Researcher: The target is a precorrin-2 dehydrogenase/sirohydrochlorin ferrochelatase family protein from Eubacteriales.

Target sequence: MEKHFPLFISVEKKKVLVIGAGKVALRRISVLQDFGADITVIAKSVPGDQKERIECLHREGKINLMEREFRPADILTDYFMIIAASDDNDLNRNIVALGREKGIWVNSASCREDCDFYFPAIAAKDNIVVGIAGDGSDHRAVADLAAKVRREL

Starting minibinder sequence: QELTEEQRERRAQRERNKRIVESIIKLGLEAAKEAKKGFTVSILVRMKDENGEPLIITITLSSSISSSGSRSFSLSITVISSSGSSFFIQ

Here is the predicted structure of the unmutated complex.
Amino acid sequence: MEKHFPLFISVEKKKVLVIGAGKVALRRISVLQDFGADITVIAKSVPGDQKERIECLHREGKINLMEREFRPADILTDYFMIIAASDDNDLNRNIVALGREKGIWVNSASCREDCDFYFPAIAAKDNIVVGIAGDGSDHRAVADLAAKVRREL
Amino acid sequence: QELTEEQRERRAQRERNKRIVESIIKLGLEAAKEAKKGFTVSILVRMKDENGEPLIITITLSSSISSSGSRSFSLSITVISSSGSSFFIQ
Repeated sequence: MEKHFPLFISVEKKKVLVIGAGKVALRRISVLQDFGADITVIAKSVPGDQKERIECLHREGKINLMEREFRPADILTDYFMIIAASDDNDLNRNIVALGREKGIWVNSASCREDCDFYFPAIAAKDNIVVGIAGDGSDHRAVADLAAKVRREL
Repeated sequence: QELTEEQRERRAQRERNKRIVESIIKLGLEAAKEAKKGFTVSILVRMKDENGEPLIITITLSSSISSSGSRSFSLSITVISSSGSSFFIQ
């Protein structure tokens, strides 16, 4: 049974730590940046296909980028949420454990059980924001619905 | 019987909001009808009401398939106004 409560939260000016700079990480970064989060990205390397986008965000001052390995000391208590989105599943699990020890909400790109919250599909236009979340049984149905809602806004 | 410009604008905003929410509900119901197995989706909508204040609408849609293959649907809508009132809308 799905136990994730749907709500709107404000991330504006909230500190968010993202570990990783791949495709999933970039999707999370884009959404959070659009909603005004104060994002720090730590990645050992930036994949070539994401490099231009990540560097553009950094140059525009929309993210703080640290191109180095993650360290446990990087998890500061003032982070509002932590996104473990590296390509290393064991690293992601360690980040989740460390974040939870400090009472910080965590999301992992590699393990559903390591997610204290999900990213909804989002449709937004003008003053309207629509978040769409399923029960995890049919991700495609949720994505298709979100696409249809975006066209109706 | 004649509306002021302000009253016309507030009515128009309420009608736009209603149309958008009704369209979202229709699309959600269509998705639930087409799902091959049980499907539950929560849709949260944040918009501005006719007074320019936040309006939050929560829509929960479920379909389930019985052991006989029969489909059933449920729909729940909760509306929260920034004025501190909650209204149920069908």

All structures and binding effects discussed here are computed rather than measured.

Binder S23, in the first helix, hydrogen-bonds to target E152. Will S23A let the binder engage the target more strongly?

Modeller: No, it is predicted to engage about as strongly, so the starting design remains the running best. Alanine rests against E152 without the hydrogen bond, which suggests that the serine hydroxyl adds little.

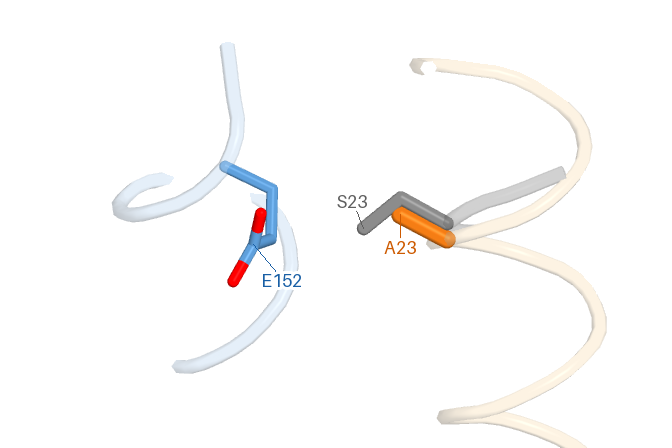
S23A beside target E152, with the old side chain in gray, the new one in orange and the target in blue. Each close-up shows one of several predicted models, with close polar atoms joined by dashes; the discussion ignores those that don't recur across predictions.

Researcher: In the binder's first strand, I43 lies against target I132. Could I43Y give a tighter hold?

Modeller: No, the modelled hold stays similar, and isoleucine is kept. Tyrosine still meets I132 and also reaches target L145. There seems to be room for a ring, but no clear reward for it.

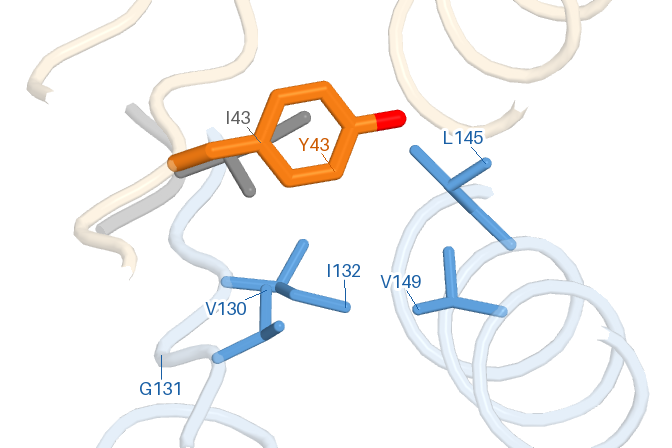
I43Y with target V130, G131, I132, L145 and V149.

Researcher: Binder V41, on that strand, contacts target L145. What is the net effect on binding of the V41T variant?

Modeller: No net effect is predicted, so valine stays. The similarly sized threonine trades the L145 contact for a hydrogen bond to the backbone of target A133, and the two changes may offset each other.

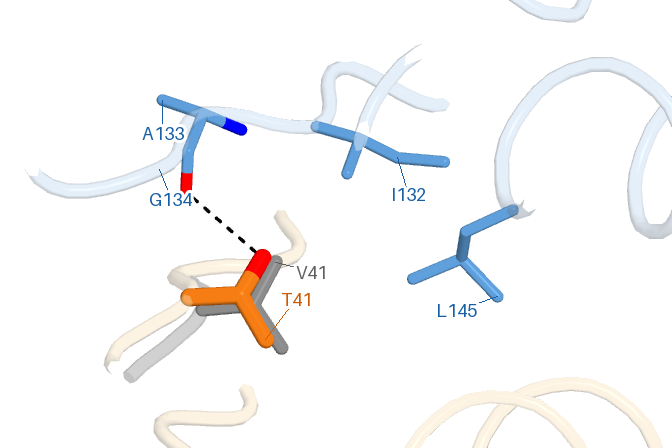
V41T with target I132, A133, G134 and L145.

Researcher: Further along the strand, binder L44 touches target P6, L7 and F8, and its backbone hydrogen-bonds with that of target G131. Does L44D strengthen the binder's hold?

Modeller: No, predicted binding stays roughly where it is, and the mutation is not adopted. Aspartate keeps the F8 contact and the backbone bond but loses P6 and L7. Leucine's wider reach appears dispensable.

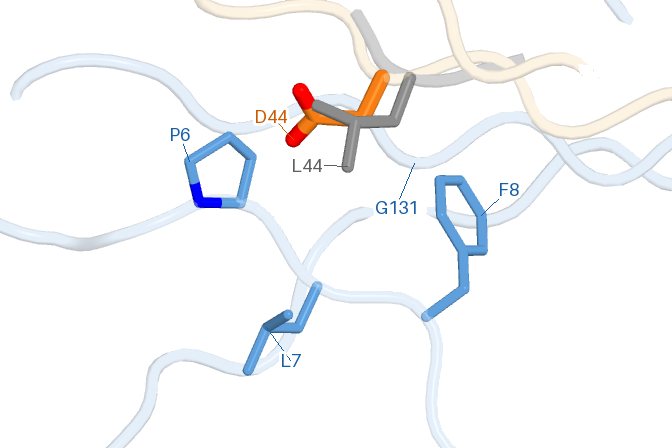
L44D with target P6, L7, F8 and G131.

Researcher: Binder F39, also in the first strand, sits against target D138, A141 and V142. Would you expect F39L to help?

Modeller: No, engagement seems unaffected in the prediction, so phenylalanine remains. Leucine only grazes target D135, S137, D138 and A141, which suggests that the ring's closer fit contributes little.

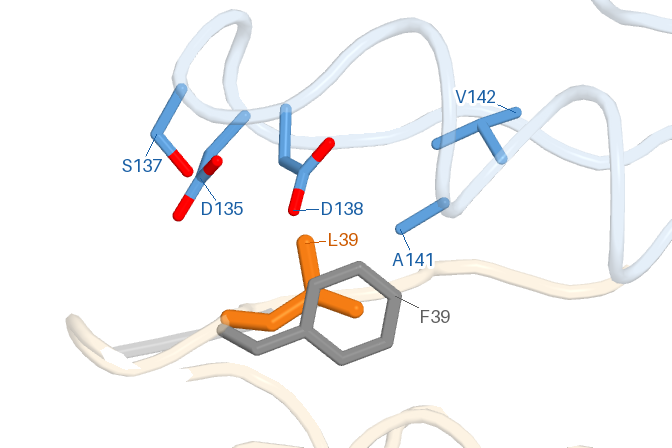
F39L with target D135, S137, D138, A141 and V142.

Researcher: Next to it, binder T40 touches target D135 and shares a backbone hydrogen bond with it. Does T40S make a better or a worse binder?

Modeller: Neither; it is predicted to stay comparable, and threonine is retained. Serine preserves both interactions, so the missing methyl group is probably unimportant.

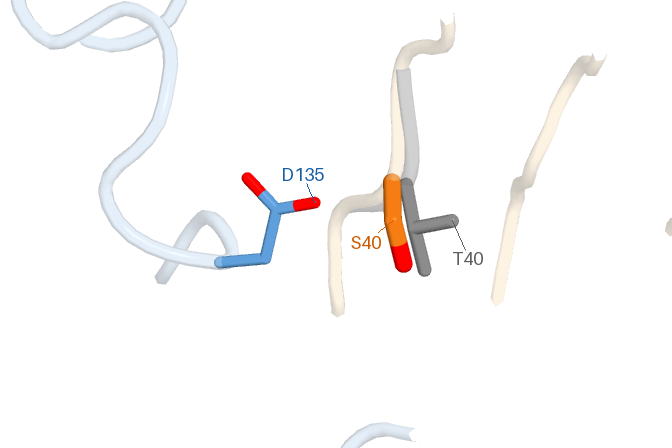
T40S with target D135.

Researcher: In the binder's first helix, L27 leans on K148 and V149 of a target helix. Will L27Y let the binder engage more strongly?

Modeller: No, computed engagement is about as strong, and leucine stays. Tyrosine keeps K148 and exchanges V149 for target E152, to which it also hydrogen-bonds. Binder I24 gains a contact with target V130. The new interactions may simply make up for the lost nonpolar one.

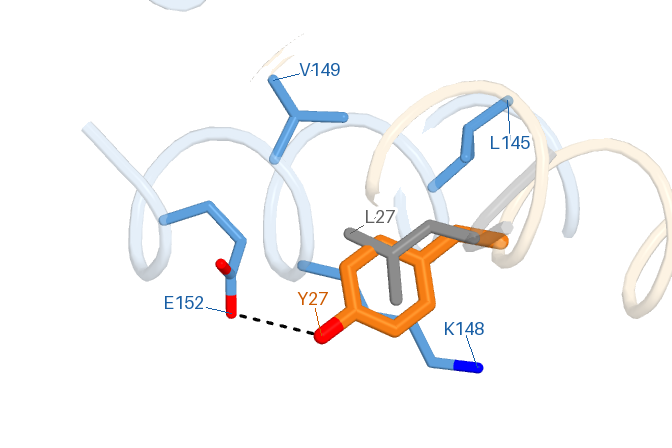
L27Y with target L145, K148, V149 and E152.

Researcher: Back at binder S23, with its hydrogen bond to target E152, could S23Q give a tighter hold?

Modeller: No, the predicted hold stays similar, so serine is kept. Glutamine lies against E152 without hydrogen-bonding to it. As with alanine, that bond looks optional.

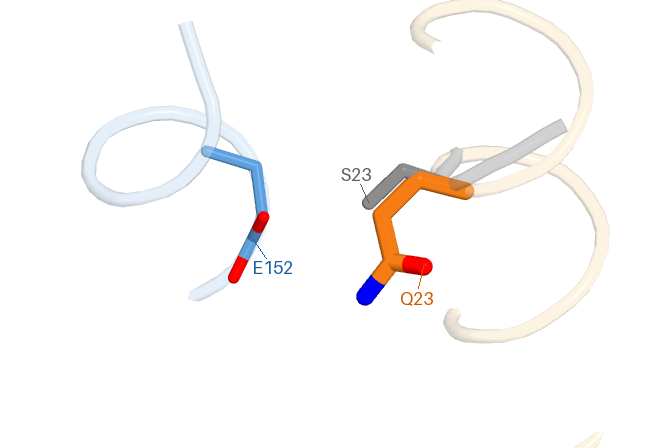
S23Q with target E152.

Researcher: What is the net effect of L27V, which shortens the binder side chain touching target K148 and V149?

Modeller: No net effect on binding is expected, and the running best is unchanged. Valine contacts target K148 and E152 and no longer V149. With both valine and tyrosine tolerated, this position seems undemanding about size.

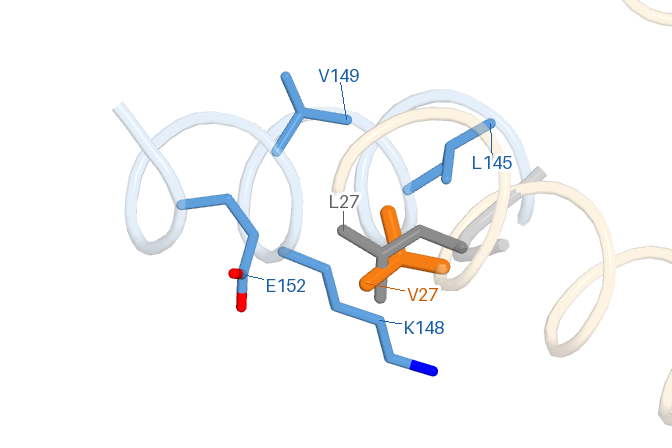
L27V with target L145, K148, V149 and E152.

Researcher: Binder M47, late in the first strand, rests on target I128. Does M47I strengthen binding?

Modeller: No, modelled binding stays roughly level, so methionine remains. Isoleucine still meets I128. Binder R46 gains a contact with target V129, and binder K48 swaps its packing against target N127 for hydrogen bonding through the backbone. Branched isoleucine generally suits strands, but these contacts don't explain why no gain follows.

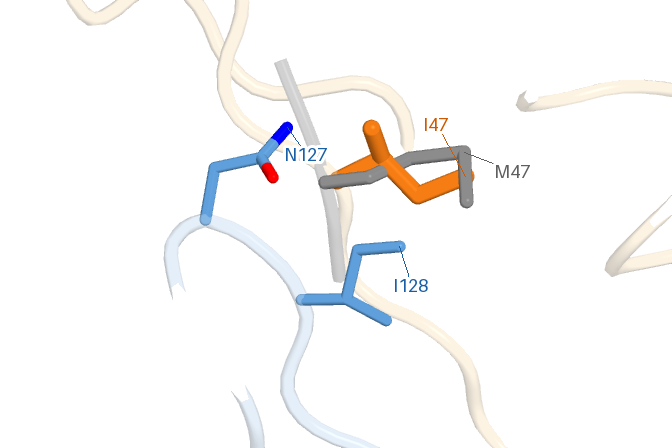
M47I with target N127 and I128.

Researcher: F39E puts a negative charge where the binder's ring meets target D138, A141 and V142. Would you expect it to help?

Modeller: No, predicted engagement seems unaffected, and the variant is set aside. Glutamate hydrogen-bonds to target S137 but sits near the similarly charged D138. Binder A31 picks up target L145, while binder T40 stops packing against target D135. These gains and costs may cancel.

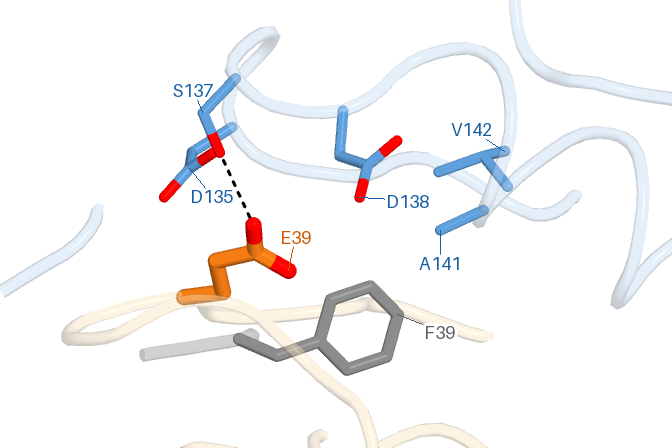
F39E with target D135, S137, D138, A141 and V142.

Researcher: F39K replaces the same ring, against target D138, A141 and V142, with a positive charge. Is that a better or a worse binder?

Modeller: Neither; it is computed to be comparable, so phenylalanine stays. Lysine only brushes target D135, S137, D138 and A141, and binder T40 again loses its packing against D135. Since leucine and both charges are tolerated, this side chain probably matters little.

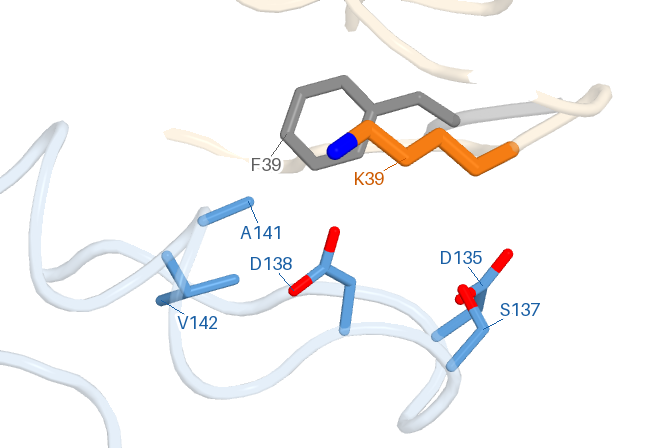
F39K with target D135, S137, D138, A141 and V142.

Researcher: Binder L44 still touches target P6, L7 and F8 and pairs with the backbone of G131. Will L44N let the binder engage more strongly?

Modeller: Yes, it is predicted to engage more strongly, and this variant becomes the running best. Asparagine keeps F8 and the G131 bond while giving up P6 and L7. Aspartate does the same without a gain, so the contacts alone don't explain it. Perhaps a small polar group suits this spot, while a charged one pays more for being partly shielded from water.

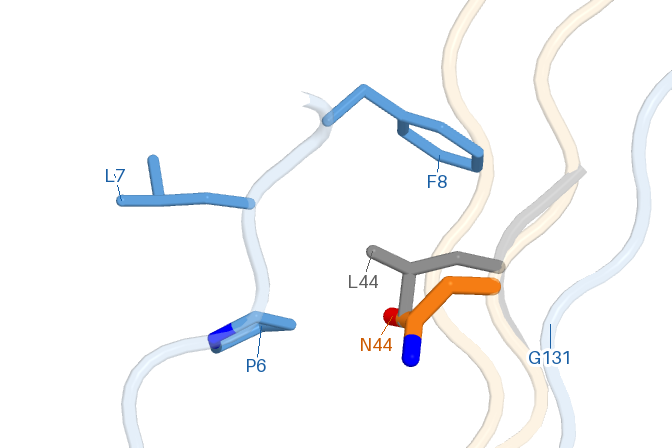
L44N with target P6, L7, F8 and G131.

Researcher: With L44N in place, binder R46 on the same strand touches target F8 and shares a backbone hydrogen bond with target V129. Could R46L give a tighter hold?

Modeller: Yes, a tighter hold is predicted, and R46L joins L44N in the running best. Leucine keeps both interactions, so no new partner accounts for the gain. A compact nonpolar side chain may suit the F8 ring better than a long, flexible, charged one.

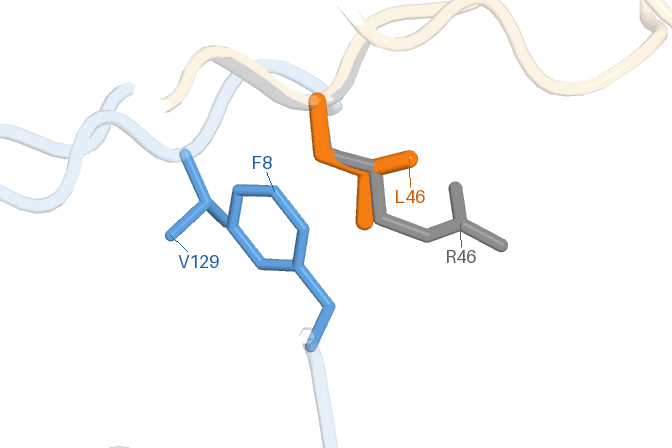
R46L with target F8 and V129.

Researcher: Binder K26, in the first helix, has no consistent contact with the target. What is the net effect of adding K26R to the running best?

Modeller: No net effect on binding is predicted, so lysine stays. Arginine forms a salt bridge with target E152, but the cost of displacing water and ordering a long side chain may cancel the attraction.

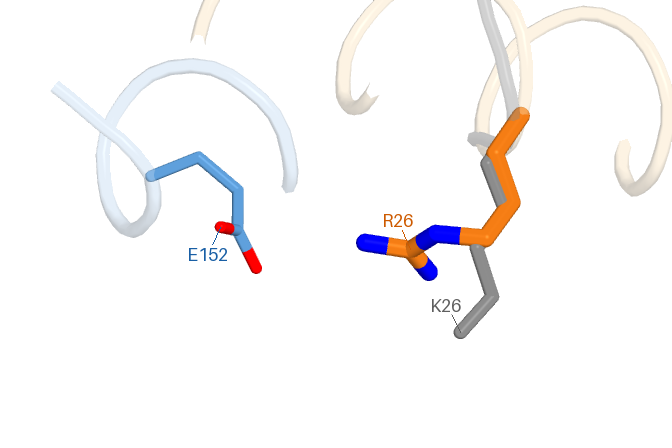
K26R with target E152.

Researcher: Which design is best overall?

Modeller: The one carrying L44N and R46L. It is predicted to bind better than the starting design, and its interface is modelled with confidence.

Final sequence: QELTEEQRERRAQRERNKRIVESIIKLGLEAAKEAKKGFTVSINVLMKDENGEPLIITITLSSSISSSGSRSFSLSITVISSSGSSFFIQ

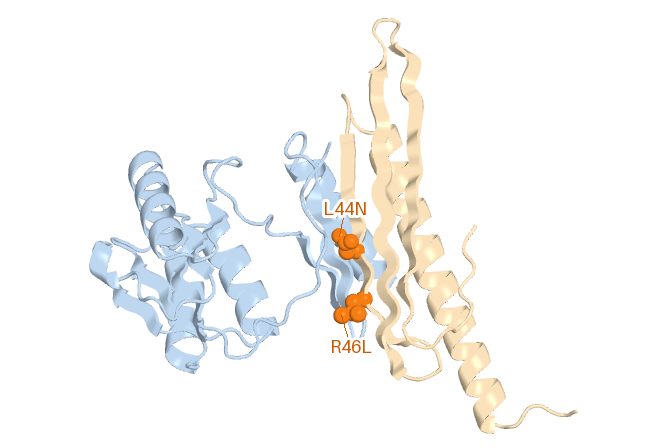
The whole final complex, with the target in pale blue, the binder in pale orange and the side chains from L44N and R46L as orange spheres.

Researcher: What does this target want from a binder?

Modeller: The predictions favor a binder strand paired along the target's own. Binder positions 40, 42, 44 and 46 make backbone hydrogen bonds with target D135, A133, G131 and V129, respectively. Between them, nonpolar binder I43, V45 and M47 meet target I132, V130 and I128. Tyrosine is tolerated at 43 and isoleucine at 47, while 45 is untested. From the binder's helix, I24 and L27 cover target V149, with L27 also reaching K148.

Both predicted gains lie beside target F8, which binder I56 also touches. There the predictions favor small, neutral asparagine over leucine or aspartate at binder position 44 and, with that in place, nonpolar leucine over arginine at 46.

No variant is predicted to be clearly worse, so the advice on what to avoid is modest. The charged residues seen at 44 and 46 fall short of the best neutral ones, and the substitutions at binder positions 23, 27, 39 and 40 bring no predicted benefit. Avoid counting on a new polar contact alone: hydrogen bonds from binder Y27, E39 or T41, and the salt bridge from R26, all leave predicted binding about the same.